Side-chain substitutions in a minibinder against a bacterial YaeQ family protein

Target, the YaeQ family protein: MALKAIIHKAALNVSDLDNNLYGDHTLTVARHPSETEERMMVRLLAFALNAPPDNDQGTLEFGKDMWEPDEPALCQRDLTGLTVHEIELGQPEEKRLVRACGRSRRVTVFTYGSTAEAWWASVAEKLSRVRNLRVWMLPPAQVAELGPLADKSMDLQVTVQDGAWFVGQGGKTVEINPVPLFGA

Starting binder, 70 residues: VDPNATPDEREAARRSLERFRGRVIERLRQAVRERDRRKAEFLASAILVAFRDSEEGRRAVAEAYRELAR

A model of the two together, with the target as the first chain:
């Protein structure tokens, strides 16, 4: 019995007021049967906020993610196939992060959930010398509001202002205030 | 707004959204003054999607498109 993806359509409209970047994306998103709607929404936000303004270093793509071991949620590969940016979600184990940092020019983690700070504390010392890693915590109470926005067909407005992310759909707005845990 | 939030948390969230709306409207008006239609359309979308029930937001968007049409 094969697992089947749950297919979502997402129109993303991105207004990054901090960097003066504006763009839109039309995506078909495959959600793994074990992936929560909350995680899918975080994955969409990670895409919206990290999609490069041009494709000189390749495009940002959804990776194999939960379908394959050790595959990132998002990956940007340049024209030679080298990984320029790898994005991880949640609370990956130390060895997974070390491998990601060893194979990619940049690694970003968006961690969330009530145990995110404890998770980071458990891996931080072993990653303390890594210079290509950036870790952001998304506050658990704010991320919990993202799941209810999920739908089979979504029209999402993503706006960045003063470091905060505002995710809008249907007159509802979720504010996310990322907290830097490590790196830049 | 989280329904389990304390009164202080609800007020902080409300003020943050009001500040966000005000700044997006300001940026929309600036884009119109610059005749930057693409930027104005993105900002108008942000207002209409995030603040659908806001009369101030709808009015600002209507004014922006009226000015861009001239």
């Amino acid at each position: 019995m094969a697992l089947k993806a749950i297919i979502h359509k997402a129109a993303l409209n991105v207004s990054d007021l901090d960097n003066n970047l504006y763009g839109d994306h039309t995506l078909t998103v495959a959600r793994h049967p074990s992936e929560t709607e909350e995680r899918m929404m975080v994955r969409l936000l990670a895409f919206a906020l990290n999609a490069p303004p041009d494709n000189d270093q390749g495009t940002l793509e959804f990776g194999k993610d939960m379908w394959e071991p050790d595959e990132p949620a998002l990956c940007q590969r340049d024209l030679t196939g080298l990984t320029v940016h790898e994005i991880e979600l949640g609370q990956p184990e130390e060895k997974r992060l070390v491998r990601a940092c060893g194979r990619s020019r940049r690694v970003t983690v968006f961690t969330y959930g009530s145990t995110a700070e404890a998770w980071w504390a458990s891996v931080a010392e072993k990653l303390s010398r890594v210079r290509n890693l950036r870790v952001w915590m998304l506050p658990p109470a704010q991320v919990a509001e993202l799941g209810p926005l999920a739908d089979k067909s979504m029209d999402l407005q993503v706006t960045v202002q003063d470091g905060a992310w505002f995710v809008g759909q249907g007159g509802k707005t979720v504010e996310i205030n990322p907290v830097p845990l490590f790196g830049a | 707004v989280d329904p389990n939030a304390t009164p202080d948390e609800r007020e902080a969230a409300r003020r943050s959204l009001e500040r966000f709306r005000g700044r997006v409207i300001e940026r929309l008006r600036q884009a119109v003054r610059e005749r930057d239609r693409r930027k104005a359309e993105f900002l108008a979308s942000a207002i209409l999607v995030a603040f659908r029930d806001s009369e101030e937001g709808r009015r600002a968007v209507a004014e922006a498109y009226r000015e861009l049409a001239r």

The site lies mostly on the target's strands. One patch includes N13, S15, N20, Y22, G23 and D24, with L17 on a loop. The other includes Q157, T159, Q161, F166, T173 and E175. The binder lays two helices across this mixed polar and nonpolar surface.

All structures and binding outcomes here are computational estimates, and none has been tested by experiment. Each variant is made from the current lead, the best design so far, and compared with it.

1. Q: How does R27->L, in the binder's first helix, fare? A: It ranks about the same, and the starting design remains the current lead. Binder R27 rests against target L17 and hydrogen-bonds to that residue's backbone and to target Y22. Leucine keeps only the nonpolar contact with L17, which suggests that the arginine's hydrogen bonds bring little net benefit.

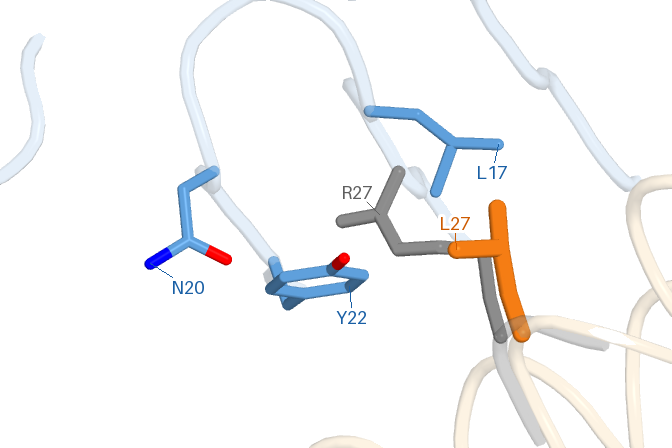
R27->L beside target L17, N20 and Y22, with the old side chain gray, the new one orange and target residues blue. Throughout, dashed lines are the polar contacts of just the one model drawn; only those that persist from model to model count as bonds in the text.

2. Q: What about R27->H at the same position? A: The calculation strongly favors it, and it becomes the current lead. Like leucine, histidine lies against target L17 without the arginine's hydrogen bonds. Its compact, partly polar ring may suit the edge of this loop, but the contacts do not explain its large advantage over leucine.

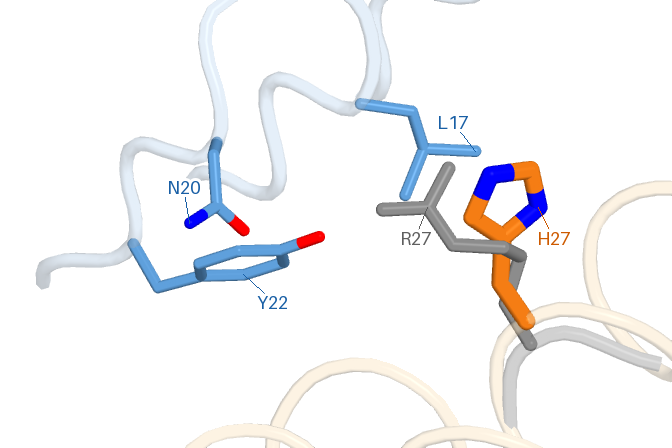
R27->H with target L17, N20 and Y22.

3. Q: What does F42->A do in the second helix? A: It ranks far worse. The binder's phenyl ring covers target N13, Y22, G23 and D24, whereas alanine only grazes S15 and Y22. Binder S45 and A46 also lose their hydrogen bonds to target Q157. Because glycine leaves room for a flat ring to lie close to a strand, F42 probably helps seat the whole helix.

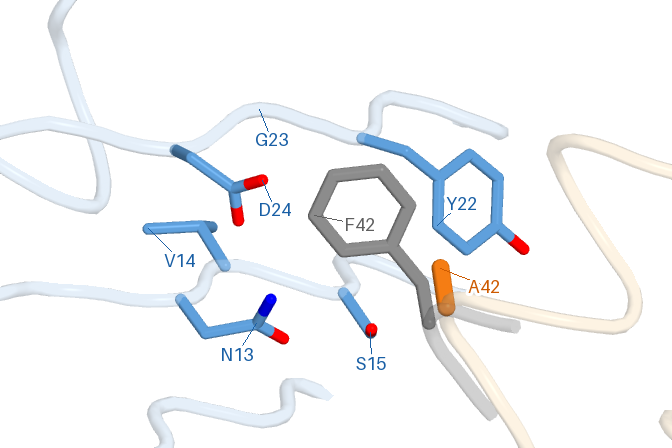
F42->A facing target N13, V14, S15, Y22, G23 and D24.

4. Q: How do F20->I and F42->S, one in each helix, perform together? A: The pair is strongly disfavored. In the current lead, binder F20 lies on target T159, Q161 and F166, while F42 covers the other patch. The variant cannot be placed reliably on the target. Losing both rings plausibly removes too much packing, though their shares cannot be separated.

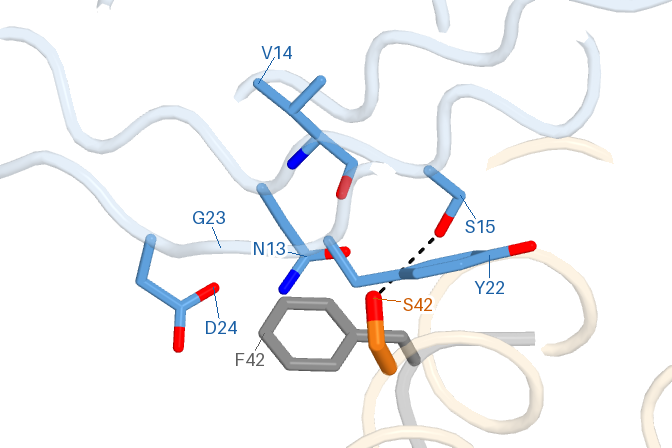
F42->S near target N13, V14, S15, Y22, G23 and D24.

5. Q: What is the effect of F20->W alone? A: This variant ranks far worse. Tryptophan keeps the contacts with target T159, Q161 and F166 and also reaches T173, so no lost contact accounts for the drop. The larger ring may fit awkwardly, and touching more of the target need not improve predicted binding.

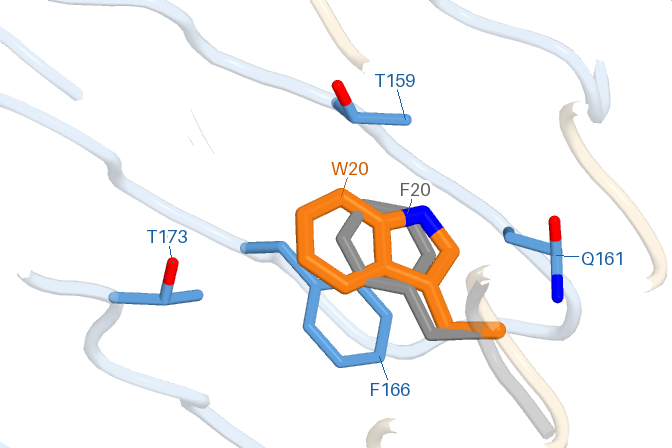
F20->W against target T159, Q161, F166 and T173.

6. Q: What happens when F42->A is paired with R52->P, in the loop after the second helix? A: The calculation strongly disfavors the combination. Binder R52 normally lies along target G170 and G171 and hydrogen-bonds to the G170 backbone, but the variant has no dependable bound structure. F42->A is already very costly alone, so this says little about proline.

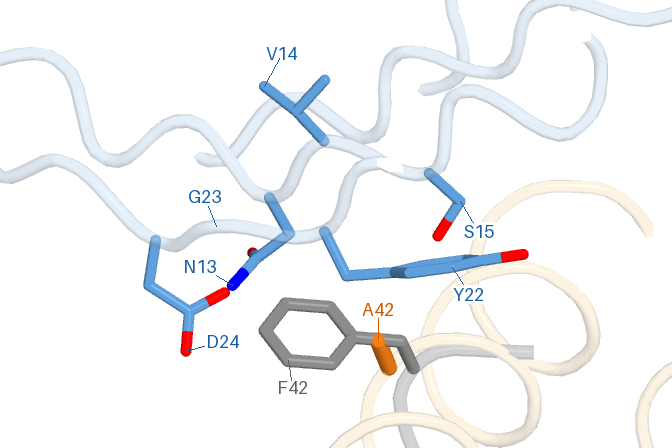
F42->A with target N13, V14, S15, Y22, G23 and D24.

7. Q: Where does R38->A, in the second helix, rank when combined with R52->N? A: It ranks worse. Alanine loses the hydrogen bond to the backbone of target Y22, and asparagine gives up the one to G170, only brushing G171 and T173. Binder F51 gains contact with target F166, but binder L17 and F20 lose some packing and V49 loses its backbone bond to target G171. The interface seems to shift, through either substitution or both.

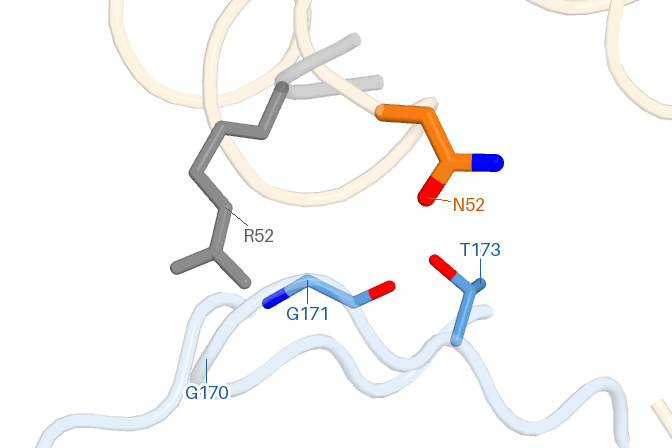
R52->N beside target G170, G171 and T173.

8. Q: How is S16->Y, in the first helix, judged? A: It is heavily disfavored. The binder's small serine hydrogen-bonds to target E175, and with tyrosine no trustworthy arrangement of the complex emerges. Tyrosine also has a hydroxyl, but holds it much farther out on a bulky ring, probably too far for this spacing.

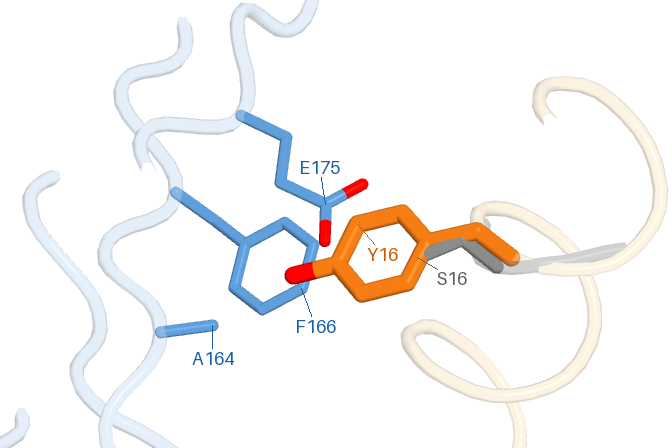
S16->Y laid onto the earlier design's pose, with target A164, F166 and E175.

9. Q: What comes of R38->Y with its neighbor K39->W? A: Together they rank far worse. Binder R38 hydrogen-bonds to the backbone of target Y22, while K39 bonds to target N20 and leans on Y22. The variant's position on the target is uncertain. Bulky aromatics may be unable to reproduce what these flexible, charged side chains do.

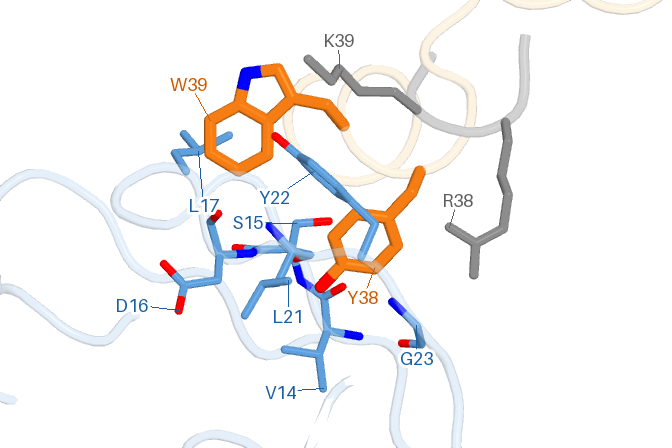
R38->Y and K39->W laid onto the earlier design's pose, with target V14, S15, D16, L17, L21, Y22 and G23.

10. Q: And R38->H with V49->I, farther along the second helix? A: The calculation disfavors this variant. Histidine scarcely reaches target Y22 and loses the backbone hydrogen bond. Isoleucine retains valine's contact with target Q157 and its backbone bond to G171, but leaves G168 and Q169. Binder S45 also loses its bond to target Q157. Either substitution could be responsible.

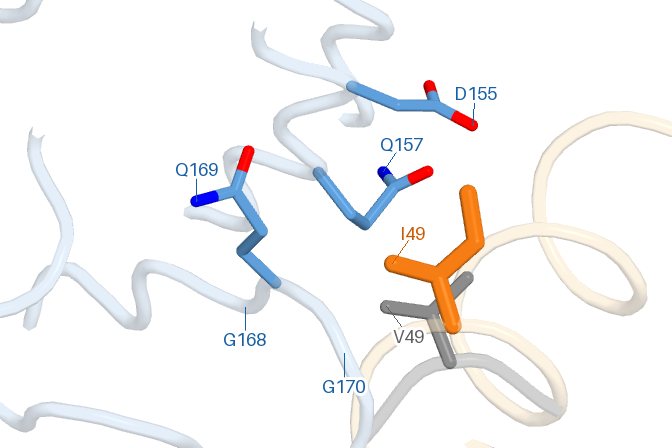
V49->I among target D155, Q157, G168, Q169 and G170.

11. Q: How does L43->I, in the second helix, compare? A: It ranks worse. Isoleucine keeps leucine's contact with target Y22 and adds target L17, yet binder V49 loses its backbone hydrogen bond to target G171. Branching nearer the backbone may nudge the helix, with consequences some distance away.

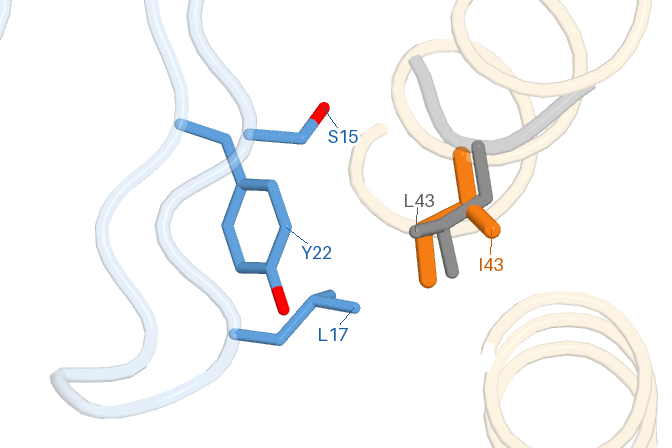
L43->I next to target S15, L17 and Y22.

12. Q: What results from F20->R plus K39->W? A: The ranking is far worse, and no convincing bound structure is found. Arginine would put a charge where binder F20 meets target F166, and tryptophan would probably forfeit the lysine's hydrogen bond to target N20. Both are plausible costs, but neither is isolated.

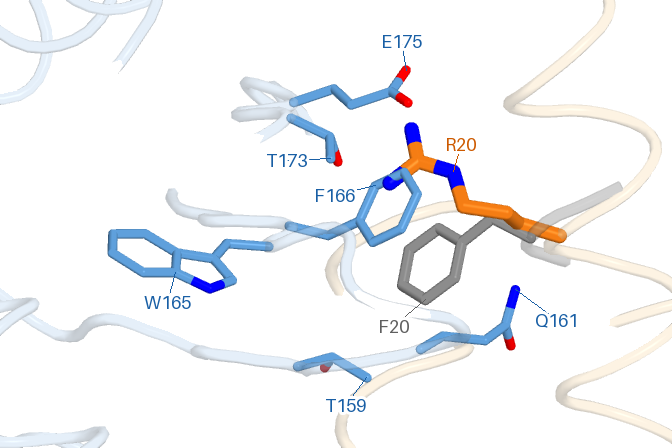
F20->R laid onto the earlier design's pose, with target T159, Q161, W165, F166, T173 and E175.

13. Q: How do K39->L and R52->N fare as a pair? A: They are strongly disfavored, and the modelled complex is too uncertain to read. Leucine cannot make the lysine's hydrogen bond to target N20, and asparagine has less reach than arginine toward target G170. Loosening both ends of the second helix's contact may explain the result.

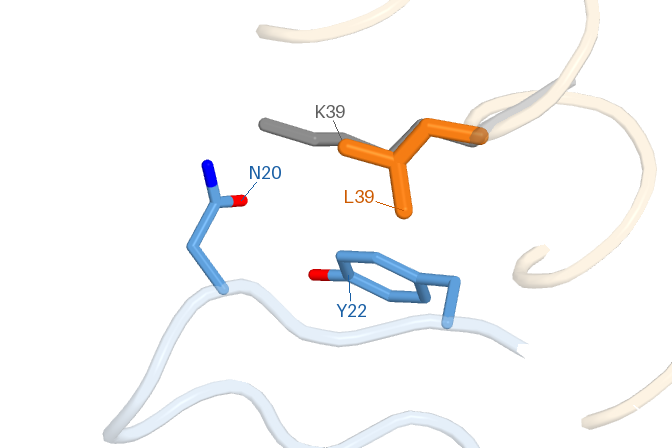
K39->L laid onto the earlier design's pose, with target N20 and Y22.

14. Q: What do F20->L and V24->L, a turn apart in the first helix, do? A: They rank far better and join H27 in the current lead. Binder L20 keeps target Q161 and F166 but lets go of T159. Binder V24 only skims target L17 and Q161, whereas the longer L24 settles against L17. Better-distributed packing and leucine's preference for helices may both help, though neither substitution is tested alone.

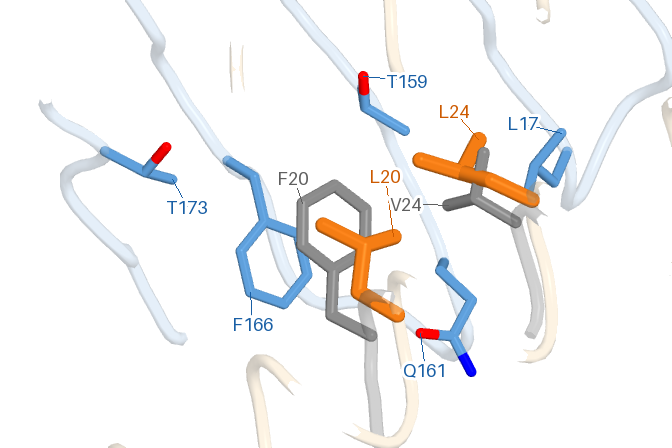
F20->L and V24->L with target L17, T159, Q161, F166 and T173.

15. Q: What follows from S16->T with F42->Q? A: The calculation strongly disfavors them. Threonine trades the hydrogen bond to target E175 for contact with F166. Glutamine bonds to the backbones of target V14 and G23 and still meets Y22, but no longer covers N13 or D24. Binder R38 also loses its bond to target Y22. The new polar contacts apparently cannot repay these combined losses.

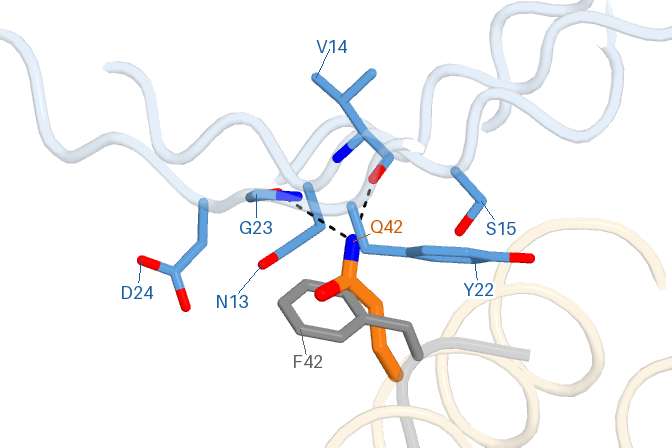
F42->Q facing target N13, V14, S15, Y22, G23 and D24.

16. Q: How does A50->H, late in the second helix, perform with R52->P? A: The variant ranks better and becomes the current lead. Binder A50 hardly meets target G171 and T173, while histidine lies against Q157, T159 and F166 and hydrogen-bonds to T159 and T173. Binder S45 gains a bond to target N13. Proline gives up the bond to target G170, and binder V49 loses its bond to G171. Histidine's packing and polar contacts seem the likelier source of the gain, but are not isolated.

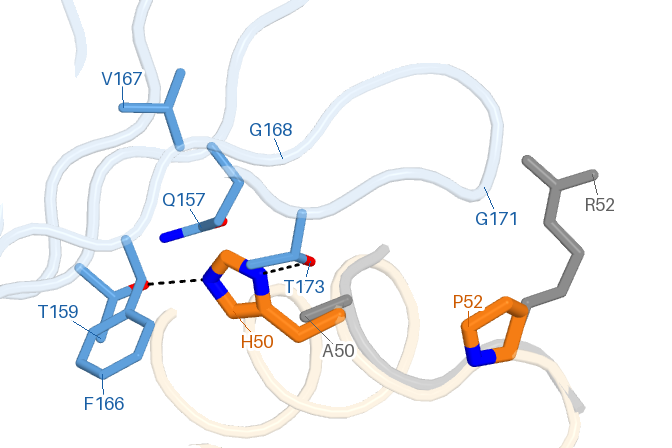
A50->H and R52->P with target Q157, T159, F166, V167, G168, G171 and T173.

17. Q: What about D2->P, in the binder's opening loop, with A46->V in the second helix? A: This pair is disfavored. Proline rests on target A141, Q142 and E145, where aspartate makes only glancing contact, and valine meets target Q157 as alanine does. However, binder R38, K39 and F42 lose hydrogen bonds to target Y22, N20 and S15, respectively. The bulkier valine may lift the helix.

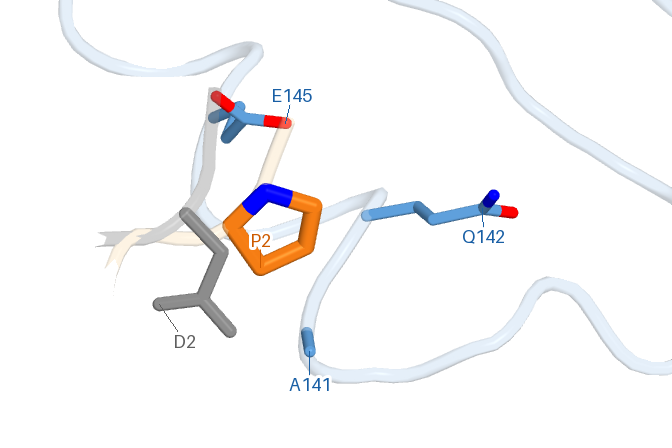
D2->P beside target A141, Q142 and E145.

18. Q: Where do D2->W and S16->N place? A: They rank about level with the current lead and are not carried forward. Tryptophan lies on target A141, Q142 and E145, while asparagine preserves the hydrogen bond to E175 and adds packing there. Unless opposing effects cancel, extra contact from binder position 2 appears to offer little.

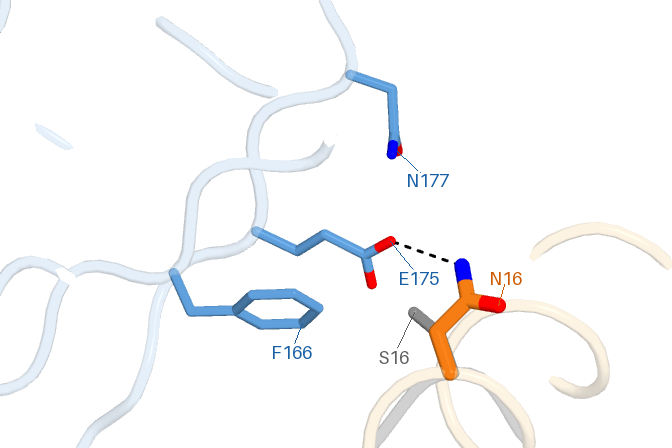
S16->N near target F166, E175 and N177.

The best design overall carries F20->L, V24->L, R27->H, A50->H and R52->P. It ranks far better than the start, and its interface is predicted with confidence.

Final binder: VDPNATPDEREAARRSLERLRGRLIEHLRQAVRERDRRKAEFLASAILVHFPDSEEGRRAVAEAYRELAR

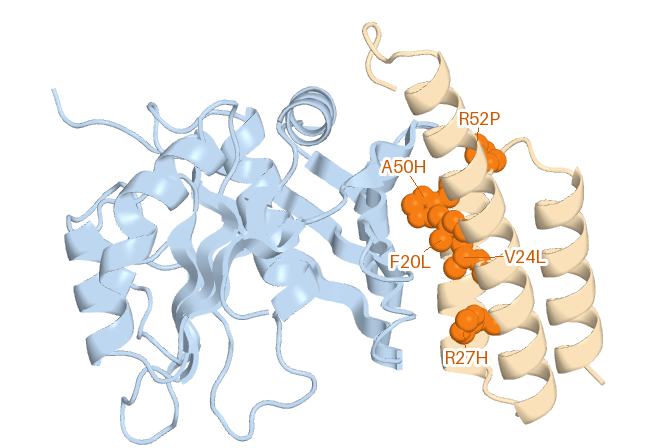
The final complex, with the target pale blue, the binder pale orange and side chains that differ from the start as orange spheres.

On the binder's first helix, the predictions favor leucines at 20 and 24 as a pair, meeting target Q161, F166 and L17. Histidine at 27, also against target L17, is the clearest single gain. Position 16 appears to need a small polar side chain that bonds to target E175. Binder L17, on target F166 and T173, and R23, in a salt bridge with target D162, also line the interface but are untested.

On the second helix, the predictions favor phenylalanine at 42 over target Y22 and G23, leucine at 43, and histidine at 50 bonding to target T159 and T173, accompanied by proline at 52. They also support keeping the long, polar R38 and K39 and the small A46 and V49, although that evidence comes only from paired substitutions.

The predictions argue against removing the ring at 42, placing tyrosine at 16 or tryptophan at 20, and introducing isoleucine at 43. Overall, they favor side chains that fit the available space without disturbing how the helices lie on the target's strands.